The target was 50S ribosomal protein L18e from the DPANN group.

Target sequence: MKLRNFTDNSKKELILALKKQHVKDKKQLWLDLAKRLNKASRNMPAVNLKKIEQNTKENDIVIVAGKILSDGELSKKITLCSFNASESALDKIKEANCKYIGFDELMKLKKLNNVKIMA

Starting minibinder sequence: LENLSVEEQAKYLIKLVKKDEEIKYDLAEFFLMELEEDEEKEEEFLKEFTKGKNVEEEFENLLKLMKKDPVYKNIFKEFFKELIKYLKNQ

Predicted starting complex, target first:
């Protein structure tokens, strides 16, 4: 899994892709994510693994419209998706046998049950 | 084709979209790009266009937007012009 640091242009491209996906399947999830990503950059959420662990259940899909940070541990089998993540957070996600996916993969999932947006 | 009314252009587009649904998503993308700096109009477009349960309803809702505000009509006419140009060069 490769960490990607998006530029402002790449962020705009993701926002457009999410809005287009909203047109395709009419799910509010994509529009909500696009709106969250479009907020001022100084307010981009940064969420530690500790908070994710405390607020999730087994098999949840957790989406952060921002960055995942490495403080804490994961003990549940969950799927994580974010705009960015620290290298140490990615290592911990892998070690906990959790799945980390990009937004392009997220938009292709057929089953979007137990989805949580965390900030 | 460019001399047709937007109602006739929409009827033509519906036929194309039924053969190739990607044309509908190309239209949506074109509107989103043109409306990028006008959040209110972009949200209105998304709301009204996605309300339709089928291609006919989606284009009927788009036509209502065009009657309400010429910005939507101008964007639609530009998309149609570019689409026809693309199809002639195939």
């Amino acid at each position: 899994m490769k960490l990607r640091n998006f530029t402002d242009n790449s962020k705009k491209e993701l926002i457009l892709a999410l809005k287009k996906q909203h047109v395709k399947d009419k799910k509010q999830l994509w529009l909500d994510l696009a709106k969250r990503l479009n907020k001022a950059s100084r307010n981009m959420p940064a969420v530690n693994l500790k908070k994710i662990e405390q607020n999730t259940k087994e098999n949840d899909i957790v989406i952060v419209a921002g960055k995942i940070l490495s403080d804490g541990e994961l003990s549940k089998k969950i799927t994580l998706c974010s705009f960015n993540a620290s290298e140490s957070a990615l290592d911990k996600i892998k070690e906990a046998n959790c799945k980390y996916i990009g937004f392009d993969e997220l938009m292709k999932l057929k089953k979007l049950n137990n989805v949580k947006i965390m900030a | 084709l460019e001399n047709l009314s937007v109602e006739e252009q929409a009827k033509y587009l519906i036929k194309l979209v039924k053969k190739d649904e990607e044309i509908k998503y190309d239209l949506a993308e074109f509107f989103l790009m043109e409306l990028e700096e006008d959040e209110e109009k972009e949200e209105e477009f998304l709301k009204e266009f996605t309300k339709g349960k089928n291609v006919e309803e989606e284009f009927e809702n788009l036509l209502k937007l065009m009657k309400k505000d010429p910005v939507y009509k101008n964007i639609f006419k530009e998309f149609f012009k570019e689409l026809i140009k693309y199809l002639k060069n195939q």

All structures and binding outcomes below came from prediction, and none was measured.

## Trial 1: Y25W

Y25W, in binder helix 2, ranked higher than the starting design and became the parent for further substitutions. Tryptophan lay against target Val23 and Lys24, as tyrosine had, while binder Glu58 lost its salt bridge to target Lys26. A more hydrophobic side chain may have suited this site, although the contacts alone did not explain the gain.

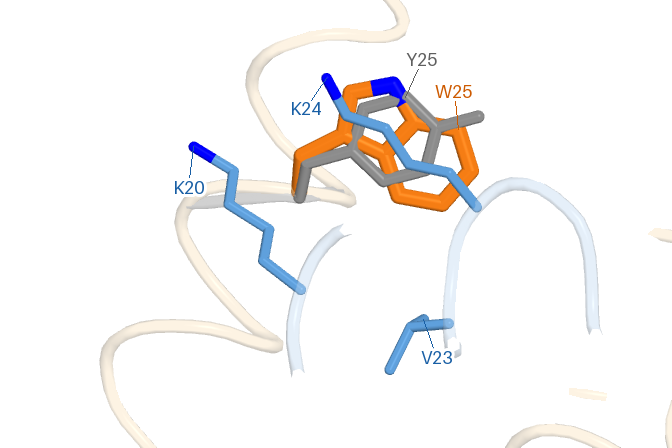
Y25W near target Lys20, Val23 and Lys24, with the old binder overlaid on the new pose (old side chain gray, new orange, target residues blue). Each close-up shows one of several predicted models, with close polar atoms joined by dashes; a bond that most other predictions lack is treated as absent in the text.

## Trial 2: L32R

L32R, in helix 2, was strongly disfavored by the calculation. Leucine had packed against target Leu16 and Lys19, whereas the arginine variant could not be placed reliably. Arginine probably spoiled a close nonpolar fit and brought positive charge next to a lysine.

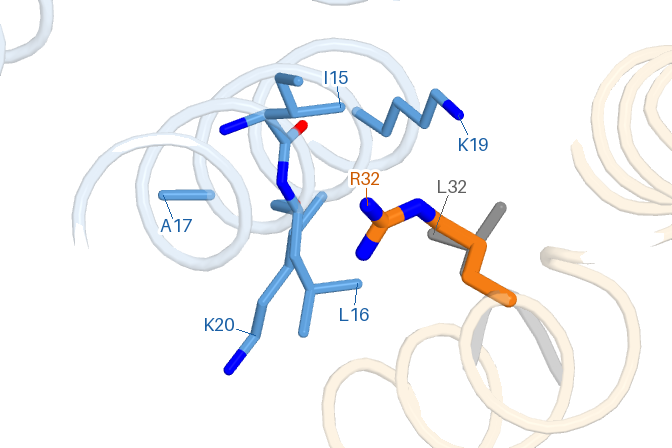
L32R overlaid on the parent's pose, near target Leu16, Lys19 and Lys20.

## Trial 3: W25I

W25I came out ahead in the prediction and was carried forward as the new parent. Isoleucine contacted target Lys20 and Lys24 in place of Val23 and Lys24. Binder Leu46 gained contact with target Lys19, and binder Glu58 regained its salt bridge to target Lys26. Meanwhile, binder Met33 left target Leu16, and binder Thr50 lost a backbone hydrogen bond to target Lys26. The compact aliphatic side chain may have fitted the hydrocarbon stems of the lysines better than either aromatic residue.

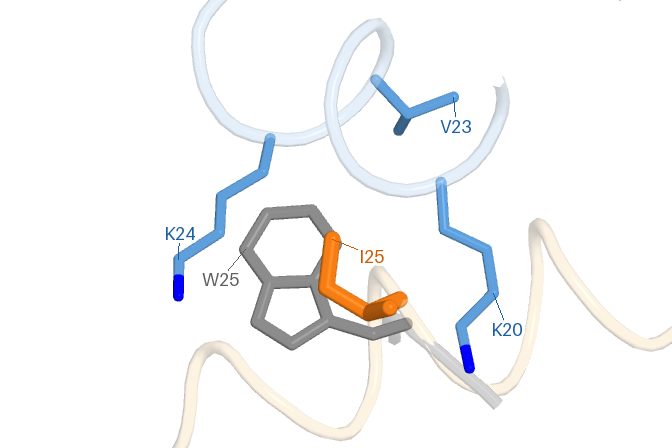
W25I with target Lys20, Val23 and Lys24.

## Trial 4: F49M

F49M, in helix 3, ranked about level with the parent and was not kept. Phenylalanine had rested on target Val23, but methionine found no lasting partner, and binder Thr50 shifted from target Val23 to His22. The aromatic contact therefore appeared dispensable.

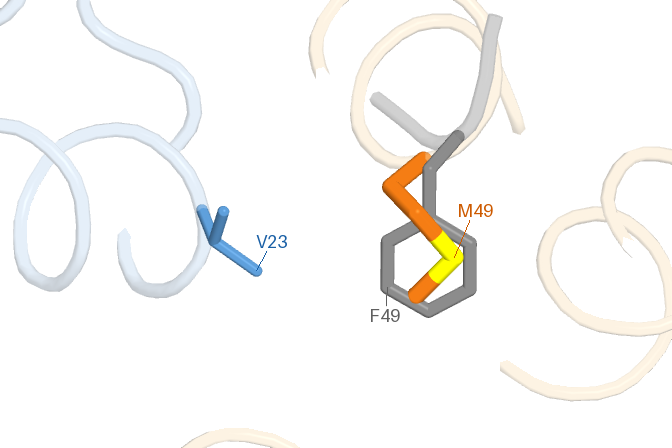
F49M with target Val23.

## Trial 5: E42K

E42K, in helix 3, was expected to reduce affinity sharply. Glutamate had lain along target Lys19 and formed a salt bridge with it; with lysine, no dependable binding arrangement emerged. Reversing the charge likely turned that attraction into repulsion.

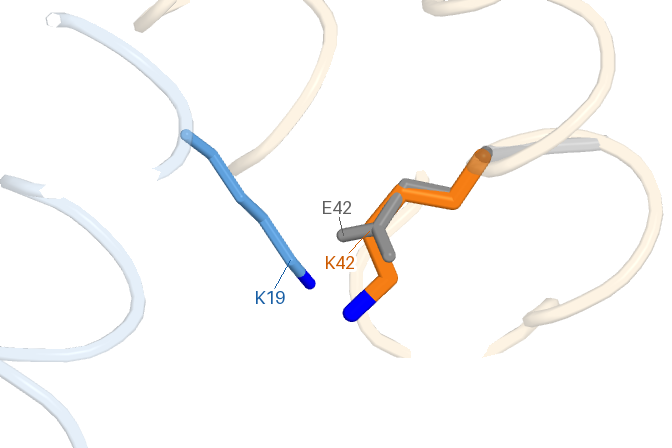
E42K overlaid on the parent's pose, beside target Lys19.

## Trial 6: L32R

L32R, now tried in the Ile25 parent, ranked far lower. Replacing the leucine that met target Leu16 and Lys19 again left the binder's placement uncertain, suggesting that arginine was a poor match with either residue at binder position 25.

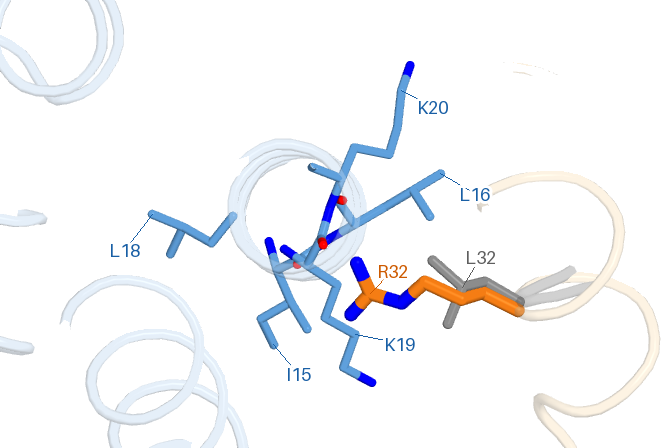
L32R overlaid on the Ile25 parent's pose, near target Leu16, Lys19 and Lys20.

## Trial 7: A28M

By the model, A28M in helix 2 made the design much less likely to bind. Alanine had sat against target Val23, and the methionine variant yielded no reliable complex. Both side chains are nonpolar, so a lack of room for the longer one was the likeliest cause.

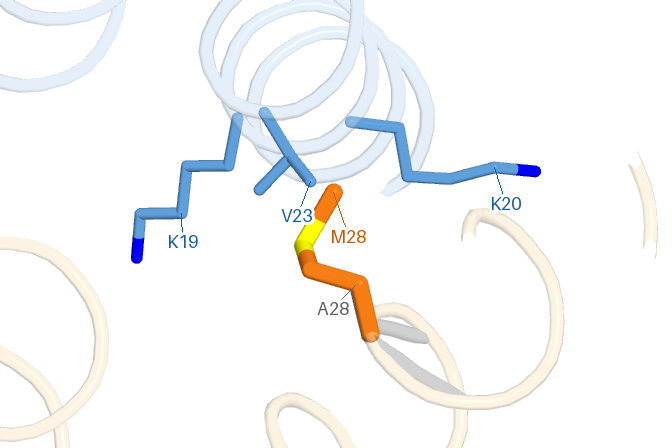
A28M overlaid on the parent's pose, near target Lys19, Lys20 and Val23.

## Trial 8: K24W

K24W, in binder helix 2, came out behind in the prediction. The binder's lysine had only grazed target Val23, and tryptophan made no persistent contact. Binder Ile25 also lost its packing against target Lys20, so the bulky ring may have unsettled its neighbor while adding nothing itself.

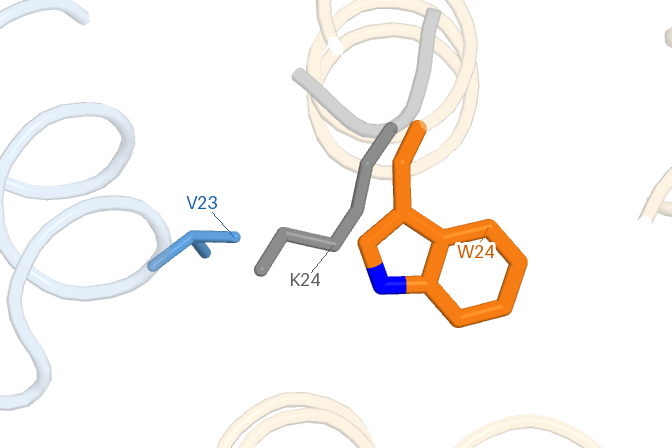
Binder substitution K24W with target Val23.

## Trial 9: E42W

The calculation disfavored E42W. Tryptophan still touched target Lys19 and also reached Lys35, but could not form the salt bridge. New contacts from binder Glu43 to target Lys35 and from binder Leu46 to target His22 did not compensate. Together with E42K, this suggested that the negative charge mattered: removing it was costly, and reversing it more so.

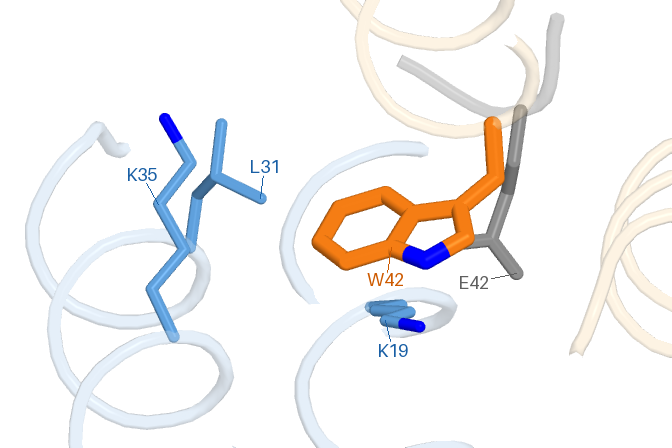
E42W with target Lys19, Leu31 and Lys35.

## Trial 10: L32Y

L32Y ranked far below the parent. Tyrosine kept leucine's contacts with target Leu16 and Lys19 and added Val23, which binder Ile25 now also touched. However, binder Glu42 and Leu46 lost their packing against target Lys19, and binder Phe49 parted from target Val23. The larger ring may have wedged helix 3 away, consistent with a site sized for leucine.

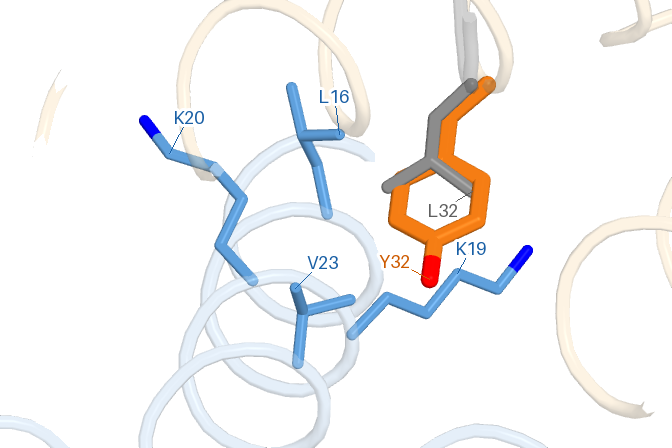
L32Y with target Leu16, Lys19, Lys20 and Val23.

## Trial 11: E29P

E29P, in helix 2, fell far behind in the prediction. Glutamate had contacted target Leu16 and Lys20, forming a salt bridge with the latter, whereas the proline variant had no well-defined position on the target. Proline removed the charge and, lacking a backbone amide hydrogen, may also have distorted the helix.

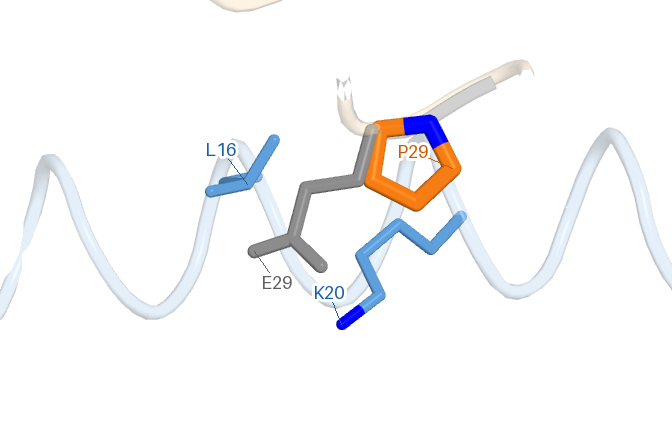
E29P overlaid on the parent's pose, near target Leu16 and Lys20.

## Trial 12: E39Q

E39Q, in helix 3, left predicted affinity essentially unchanged, and the parent was retained. Glutamate had only brushed target Asn38, and glutamine held no stable contact. The negative charge did not seem necessary at this peripheral position.

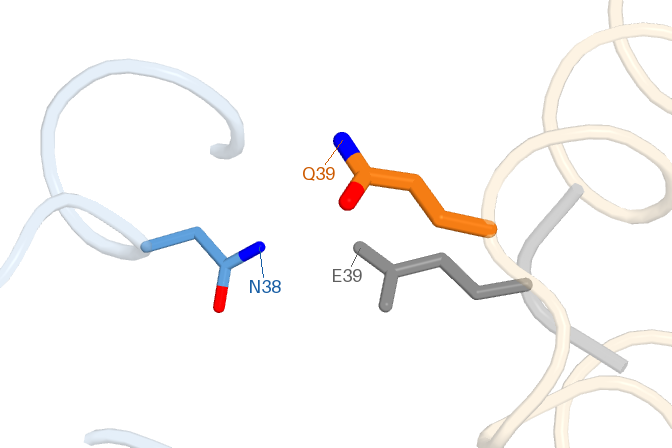
E39Q with target Asn38.

## Trial 13: E39K

With E39K, the model judged binding much less likely. No trustworthy complex was obtained, which the loss of glutamate's marginal contact with target Asn38 did not explain. Since neutral glutamine was tolerated, repulsion between the added positive charge and the lysine-rich target surface was a plausible cause.

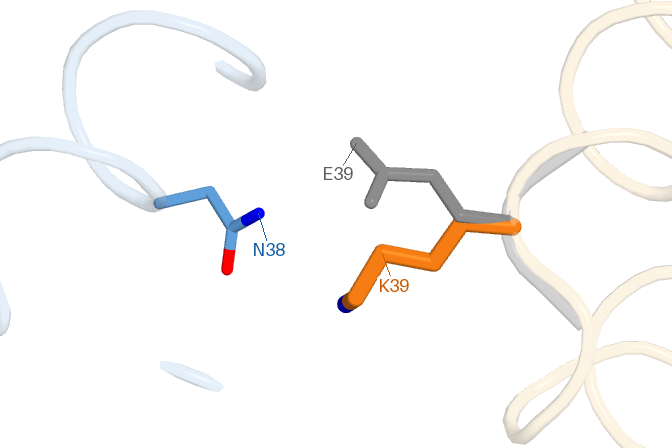
E39K overlaid on the parent's pose, beside target Asn38.

## Trial 14: F49L

F49L was neither favored nor disfavored by the calculation and was not adopted. Leucine preserved phenylalanine's contact with target Val23. As with methionine, a nonaromatic hydrophobic residue appeared sufficient here.

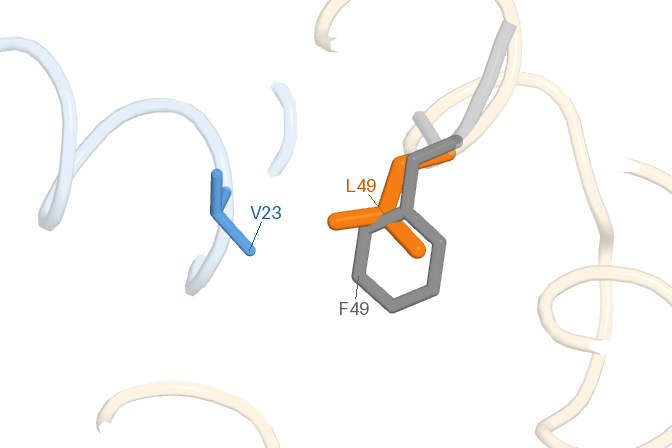
F49L with target Val23.

## Trial 15: E29I

A large drop in affinity was expected for E29I. Isoleucine still touched target Lys20 but lacked the salt bridge and the contact with target Leu16, and binder Phe49 no longer met target Val23. Because isoleucine can be accommodated in a helix, the penalty it shared with proline pointed to the loss of glutamate's own interactions.

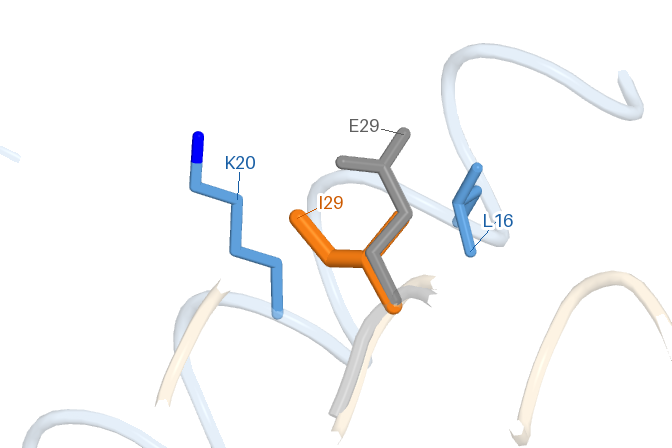
E29I with target Leu16 and Lys20.

## Trial 16: K24F

K24F in the binder ranked lower than the parent. Phenylalanine settled against target Val23, which lysine had scarcely reached, but binder Ile25 lost contact with target Lys20, as did binder Leu46 with target Lys19. Both aromatic substitutions here thus disrupted the same packing by binder Ile25, a possible common cause of their lower ranking.

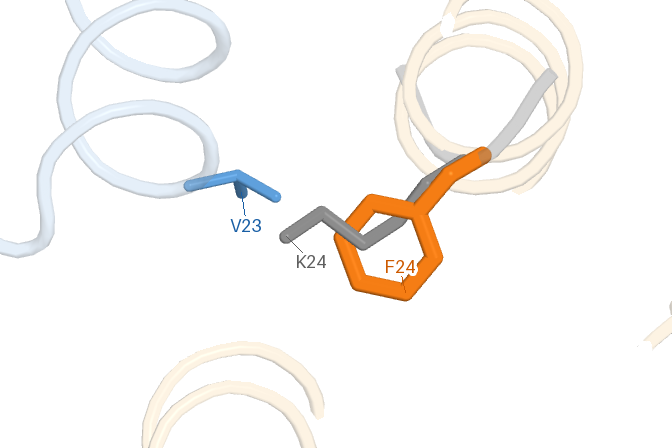
Binder substitution K24F with target Val23.

## Trial 17: F49P

F49P was disfavored by the calculation. Neither the new proline nor binder Thr50 maintained contact with target Val23, although binder Leu46 gained a backbone hydrogen bond to target His22 and contact with target Leu31. F49M had lost the same Val23 contacts without penalty, so distortion of helix 3 was the more likely explanation.

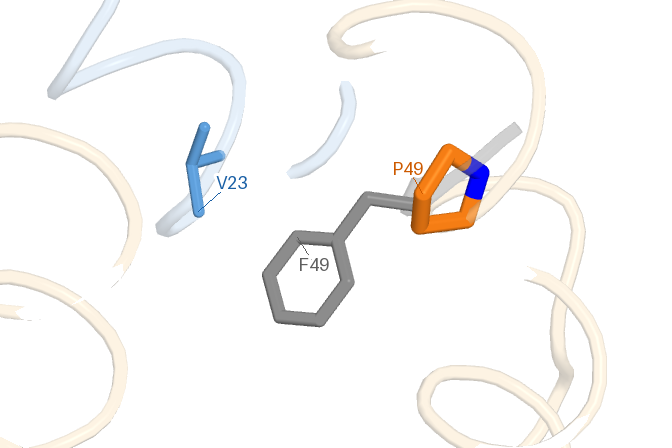
F49P with target Val23.

## Final design

The best design was the parent established in trial 3, which ranked far higher than the starting design. It differed only by Y25I, reached by way of tryptophan.

Final sequence: LENLSVEEQAKYLIKLVKKDEEIKIDLAEFFLMELEEDEEKEEEFLKEFTKGKNVEEEFENLLKLMKKDPVYKNIFKEFFKELIKYLKNQ

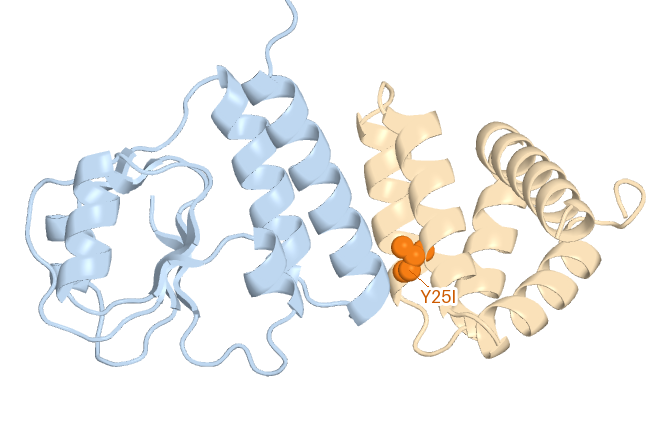
The final complex, with the target in pale blue, the binder in pale orange and the Y25I side chain as orange spheres.

The predictions favored a binder that met the target's lysine-rich helix with acidic residues and closely fitted nonpolar side chains. Binder Glu29 and Glu42 paired with target Lys20 and Lys19, respectively, and every replacement tried ranked lower. Among the binder's nonpolar positions, the preferences were isoleucine at 25 against target Lys20 and Lys24, a small alanine at 28 against target Val23, and leucine at 32 against target Leu16 and Lys19. Binder position 49 accepted phenylalanine, leucine or methionine. Binder Leu46 and Thr50 added packing, and target Lys26 was held by a backbone hydrogen bond from binder Gly52 and a salt bridge from binder Glu58, but these positions were not varied.

In the binder, the predictions favored avoiding positive charge at positions 32, 39 and 42, added bulk at 28 and 32, aromatic rings at 24, and proline at helical positions 29 and 49.